Designing a minibinder for an FHA domain

The binder covers a surface made mostly of loops, where exposed phenylalanine and leucine side chains lie among polar and charged groups. That surface belongs to an FHA domain-containing protein from Actinomycetes.

Target sequence: MSDQSFDSIHTEDGSGSLTSRISAITRTQPEPVGRIHGPDSEDMAAVAALPPDSALLIAVSGPNQGARFLLNADRVTVGRNPQSDIFLDDFTVSRRHAVFIREDGQFFVRDLCSLNGTYVNRELMEEAKLFNGDIVQIGKYRLTFCKNS

The starting binder, a helical protein of 75 residues: QSYYEMMLRFFQEEADRSENEKDKLMIRRLFREYKEEFEAQAARRGGRSEEEEEEDERLARRYIRRFQEFMRRRQ

All structures and binding outcomes here, however believable, are computed rather than measured. Each mutant is built on the best design so far, the current lead, and compared with it.

1. Is Q12L positive, negative or neutral for affinity? Positive, the prediction says. In the binder's first helix, glutamine hydrogen-bonds to target S94 and the backbone of target F91. Leucine gives up those bonds but nestles against target R80, F91, S94 and L115, and the broader packing may repay the loss. This mutant becomes the current lead.

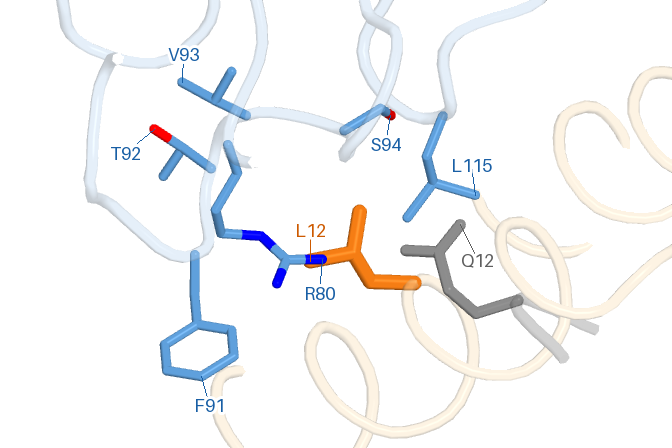
Q12L, with the old side chain gray, the new one orange, and target residues including R80, F91, S94 and L115 blue. In every panel, a dashed line is a polar contact in that particular model; the discussion ignores those that don't recur across predictions.

2. Does the A15L, K22R, R32M mutant hold the target more tightly? Seemingly not; its predicted grip loosens greatly. Binder A15 and R32 both graze target L115 beforehand, so crowding there is possible, but the mutant has no reliable placement to inspect.

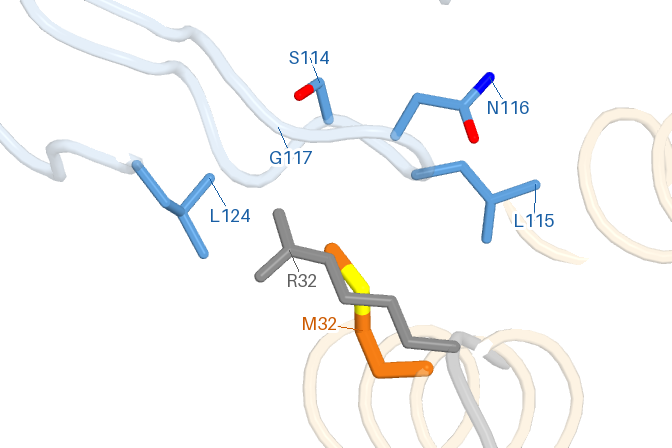
R32M beside target L115, N116, G117 and L124.

3. Do K22R, R32M and E39Y affect binding? They seem to: predicted binding improves greatly. In the second helix, M32 settles against target N116, which arginine only brushed, and binder K35 gains a hydrogen bond to the same residue. R22 and Y39 make no lasting contact. Methionine may let the helix seat better, though no substitution is tested alone. All three are carried forward.

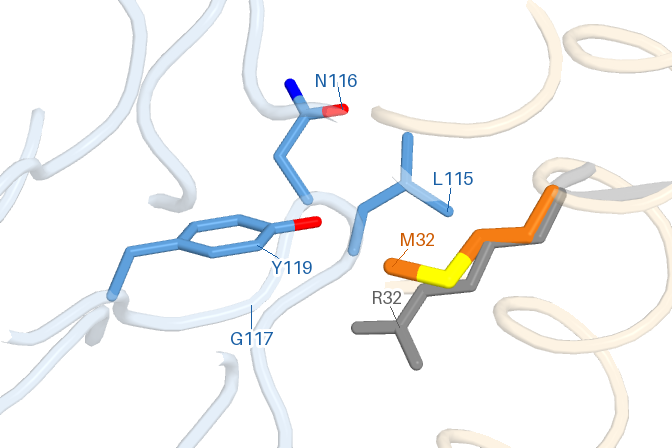
R32M near target L115, N116 and Y119, with the old binder overlaid on the new pose.

4. True or false: the I27Y, G46Q, G47Y mutant binds less tightly than the current lead? True, and by a wide predicted margin. Binder position 27 skims target L115 either way, and the two loop positions stay off the target. Contacts with target R80 and C113 are lost elsewhere, perhaps because replacing flexible glycines strains the binder's loop.

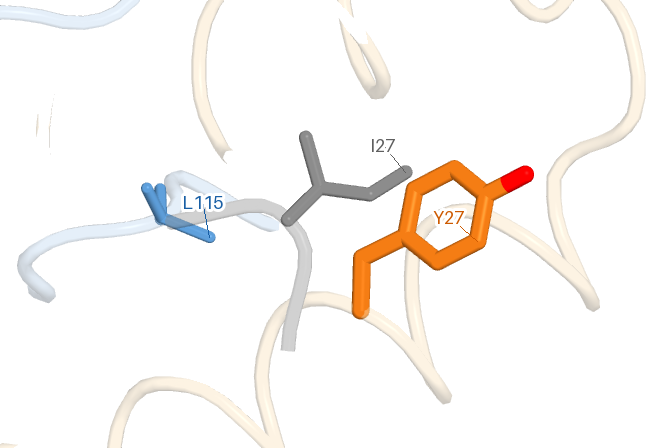
I27Y beside target L115.

5. How does the L12H, A15L, L30I mutant compare with the current lead? It is predicted to be about equal. H12 restores the hydrogen bonds to target F91 and S94, L15 leans on target S114 and L115, and I30 makes no steady contact. Binder D16 loses its salt bridge to target R80, so gains and losses may cancel. The current lead stays.

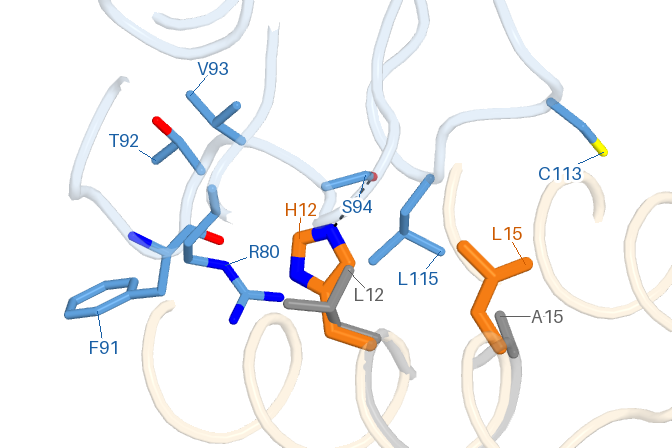
L12H and A15L near target F91, S94 and L115, with the old binder overlaid on the new pose.

6. Do R28G, A43S and E52K leave binding unchanged? No, predicted binding falls sharply, and no dependable pose emerges. Of the three original residues, only R28 engages the target, pairing with target D111 and E126, hydrogen-bonding to the backbone of target S114 and resting on target L115. Glycine has no side chain to do this, making it the likeliest cause.

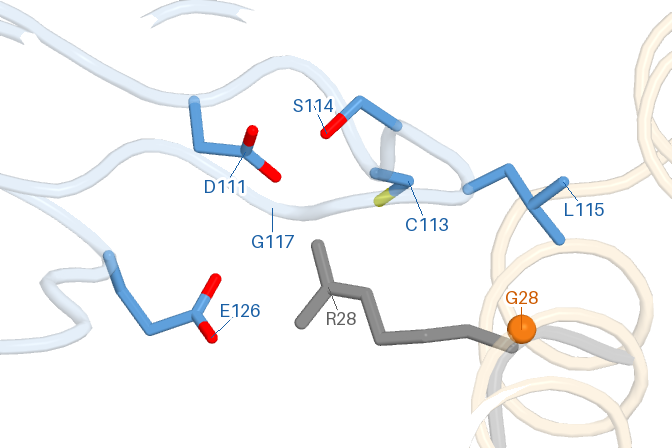
R28G laid onto the earlier pose, near target D111, S114 and E126.

7. Would you rate L12G, A15I and Y39E as positive, negative or neutral? Negative, by the computation. I15 reaches target L115, but G12 surrenders nearly all of leucine's packing, probably leaving a hollow. E39 only grazes target Q29, and binder K35 loses its bond to target N116.

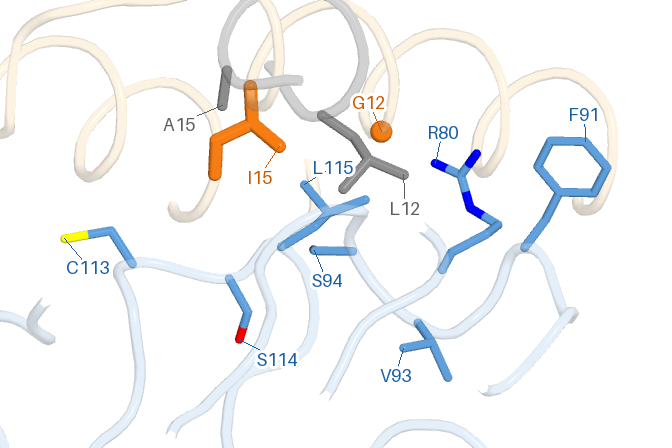
L12G and A15I among target R80, F91, S94 and L115.

8. Does A15L alone tighten the hold? Seemingly not; the modelled grip is far looser. Leucine presses on target L115, which alanine hardly reached, but the binder shifts, parting its L12 from target R80 and its E21 from target C113. The bulk may pry the helix out of place, although mutant 5 tolerates it alongside H12 and I30.

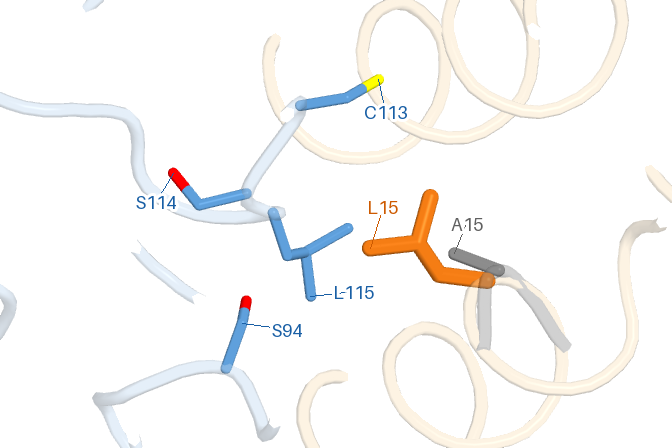
A15L near target S114 and L115, with the old binder overlaid on the new pose.

9. Do R9M, F11Y and K24E alter binding? They seem to: predicted binding weakens greatly. Binder R9, F11 and K24 lie against target F91, L115 and C113, respectively. A hydroxyl beside leucine, or a negative charge near the target's acidic patch, could be costly, but without a trustworthy pose the cause stays open.

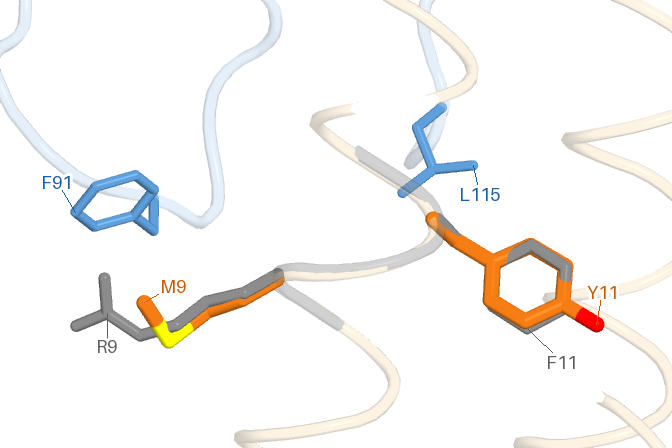
R9M and F11Y laid onto the earlier pose, beside target F91 and L115.

10. True or false: Y4I, D16A and R28P weaken binding? True, severely so in the prediction, which finds no convincing arrangement. Y4 has no steady contact here, but D16 pairs with target R80, and R28 with target D111 and E126. Both charges vanish, and proline may also kink the second helix.

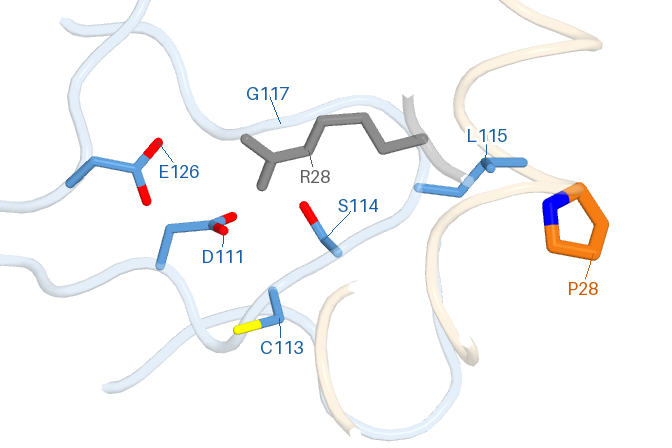
R28P laid onto the earlier pose, near target D111, L115 and E126.

11. How does the L8V, L12H, E21R mutant fare against the current lead? It is predicted to outperform it. V8 fits against target F91, which leucine only skimmed, and H12 hydrogen-bonds to target S94 and the F91 backbone. Position 21 trades contact with target C113 for a salt bridge to target E126. Together these gains apparently outweigh the lost pairing of binder D16 with target R80. This mutant becomes the current lead.

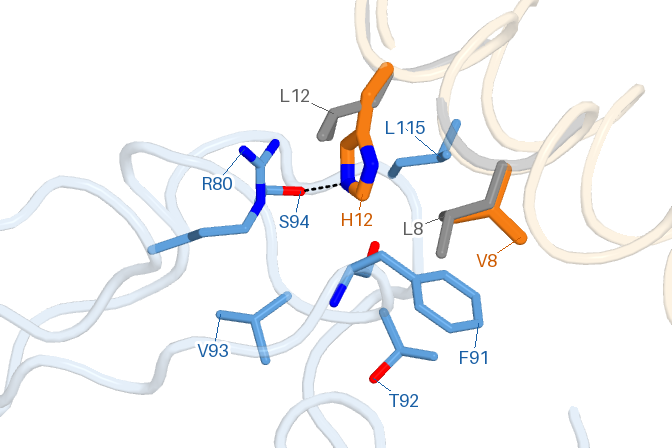
L12H and L8V near target F91, T92 and S94, with the old binder overlaid on the new pose.

12. Do V8H, R29L and E69L leave binding as it is? No, computed binding drops steeply, with no reliable pose. Only V8 had a steady contact, on target F91, and the larger, more polar histidine may fit poorly against that ring.

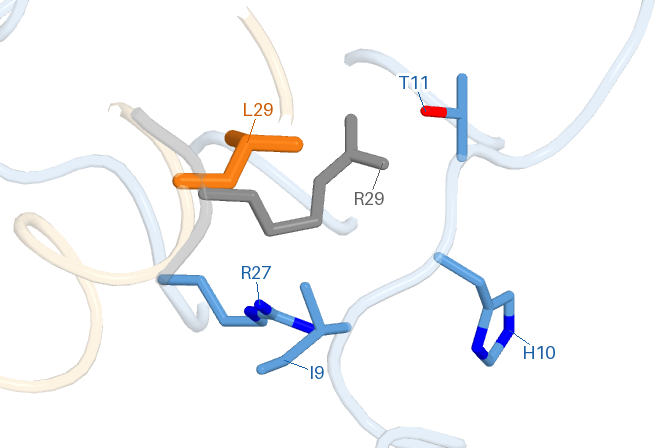
R29L laid onto the earlier pose, near target I9, H10, T11 and R27.

13. Are V8S, R29F and E69L positive, negative or neutral for affinity? Strongly negative, as modelled. S8 swaps packing on target F91 for a hydrogen bond to its backbone, F29 finds target I25, and binder F31 leaves target N116. Lost nonpolar contact may matter, but this mutant and the previous one also both replace R29 and carry E69L, so position 8 cannot be singled out.

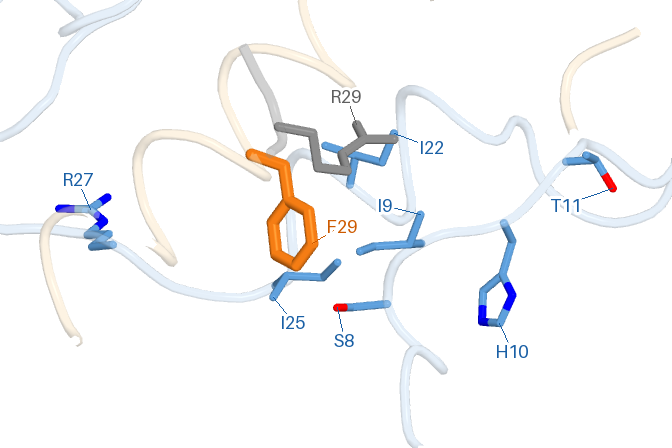
R29F near target I9, I22, I25 and R27.

14. Does the V8F, R28N, R29W mutant grip more firmly? Seemingly not; its expected hold is far weaker, and its placement uncertain. Short, neutral asparagine cannot reproduce arginine's salt bridges to target D111 and E126, and the two new aromatic side chains may add crowding.

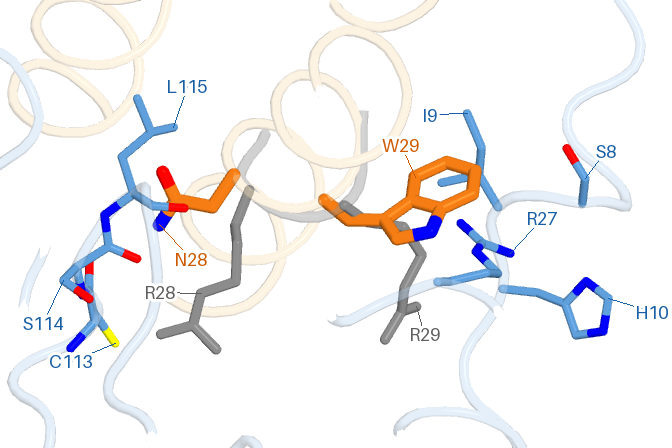
R29W and R28N laid onto the earlier pose, near target I9, R27, S114 and L115.

15. Do V8L, D16A and E36K make a difference? They seem to: predicted binding is much weaker. L8 touches target F91 and T92, while the other substitutions remove only faint contacts. Binder H12, however, loses its bond to target S94. Removing acidic side chains near target R95 and R27 may also cost electrostatic attraction.

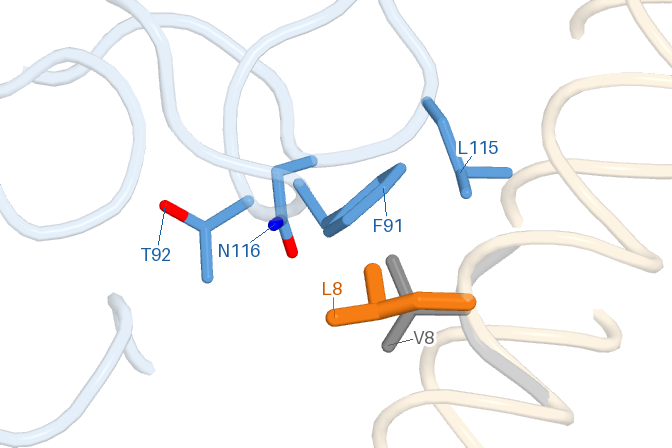
V8L near target F91 and T92, with the old binder overlaid on the new pose.

16. True or false: the H12G, R17A, Y39E mutant binds less tightly? True, far less in the prediction, and it adopts a different pose. G12 loses histidine's bonds to target F91 and S94. Binder Y39, which by now hydrogen-bonds to target E31 and rests on target P32, becomes a glutamate lying against target T26, possibly repelled by target E31. Position 17 has no steady contact either way.

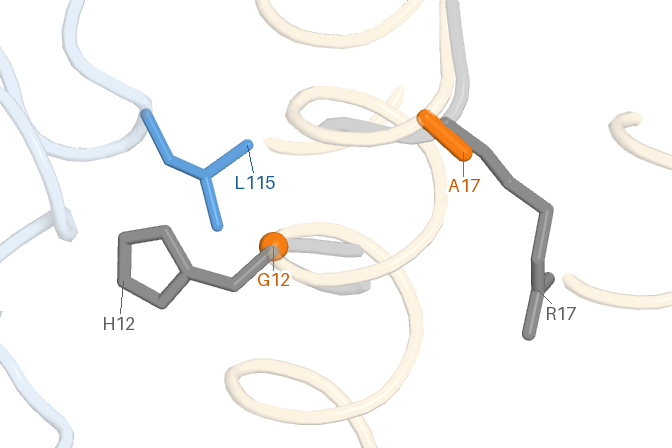
H12G and R17A with target L115, the old binder overlaid on the new pose.

17. How does Y4R measure up to the current lead? It is predicted to fall far short. Tyrosine hydrogen-bonds to target E31 and lies against both it and target F91, whereas arginine merely brushes F91. Binder D16 regains its salt bridge to target R80, but that apparently cannot make up for the lost ring and hydroxyl.

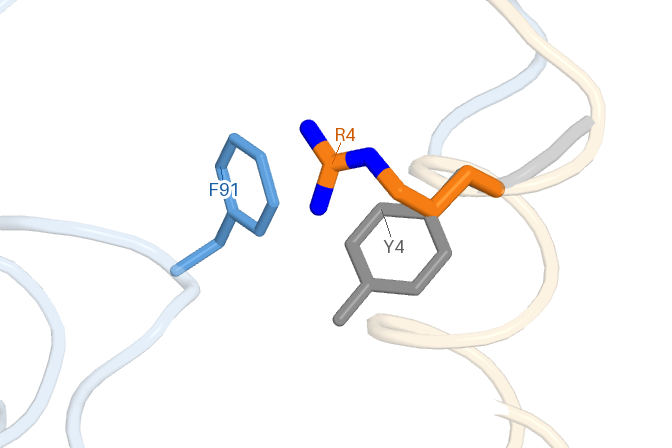
Y4R beside target F91, with the old binder overlaid on the new pose.

18. Do Q1P, H12E and E33S leave binding unchanged? No, predicted binding goes down. Binder positions 1 and 33 make no lasting contact. E12 pairs with target R80 and bonds to the backbone of target R95, but forfeits histidine's bonds to target F91 and S94 and its packing on target T92 and L115, seemingly a poor exchange.

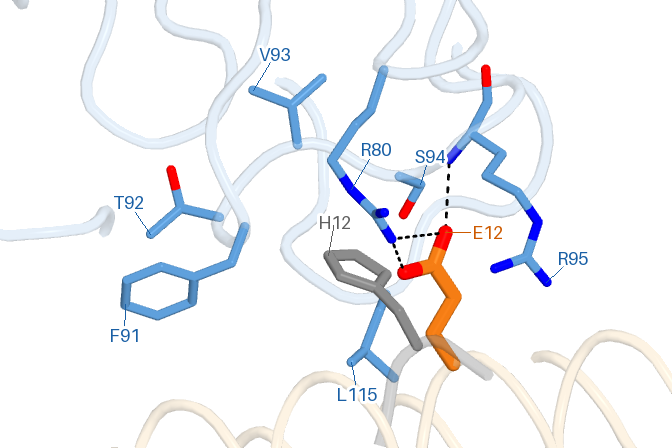
H12E among target R80, F91, S94 and R95.

The best design is mutant 11, predicted to bind far better than the start. It differs from the start by L8V, Q12H, E21R, K22R, R32M and E39Y.

Final sequence: QSYYEMMVRFFHEEADRSENRRDKLMIRRLFMEYKEEFYAQAARRGGRSEEEEEEDERLARRYIRRFQEFMRRRQ

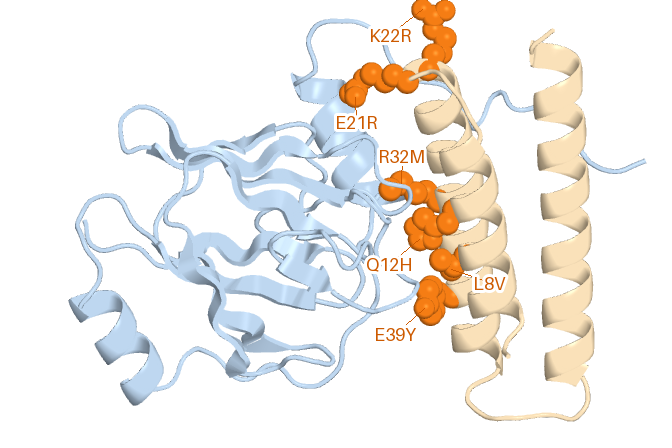
The final complex, with the target pale blue, the binder pale orange and the side chains that differ from the start as orange spheres.

What, then, does this target want? On the binder's first helix, the predictions favor tyrosine at 4 against target E31 and F91, a compact nonpolar residue such as valine at 8, and phenylalanine at 11 over target L115. Position 12 does best filling the space beside target S94, with leucine's packing or histidine's packing and hydrogen bonds.

On the second helix, they favor arginines at 21 and 28 facing the acidic patch of target D111 and E126, with K24 and L25 covering target C113. Binder F31 and M32 supply nonpolar surface around target N116, while K35 and Y39 offer polar partners to target E31.

The predictions discourage arginine at 4, glycine or glutamate at 12, leucine at 15 on its own, and any loss of R28. Mutants that remove D16, replace the loop glycines or return glutamate to 39 also fare poorly. Only Q12L, A15L and Y4R are tested singly, so the other preferences are inferred from contacts and grouped substitutions.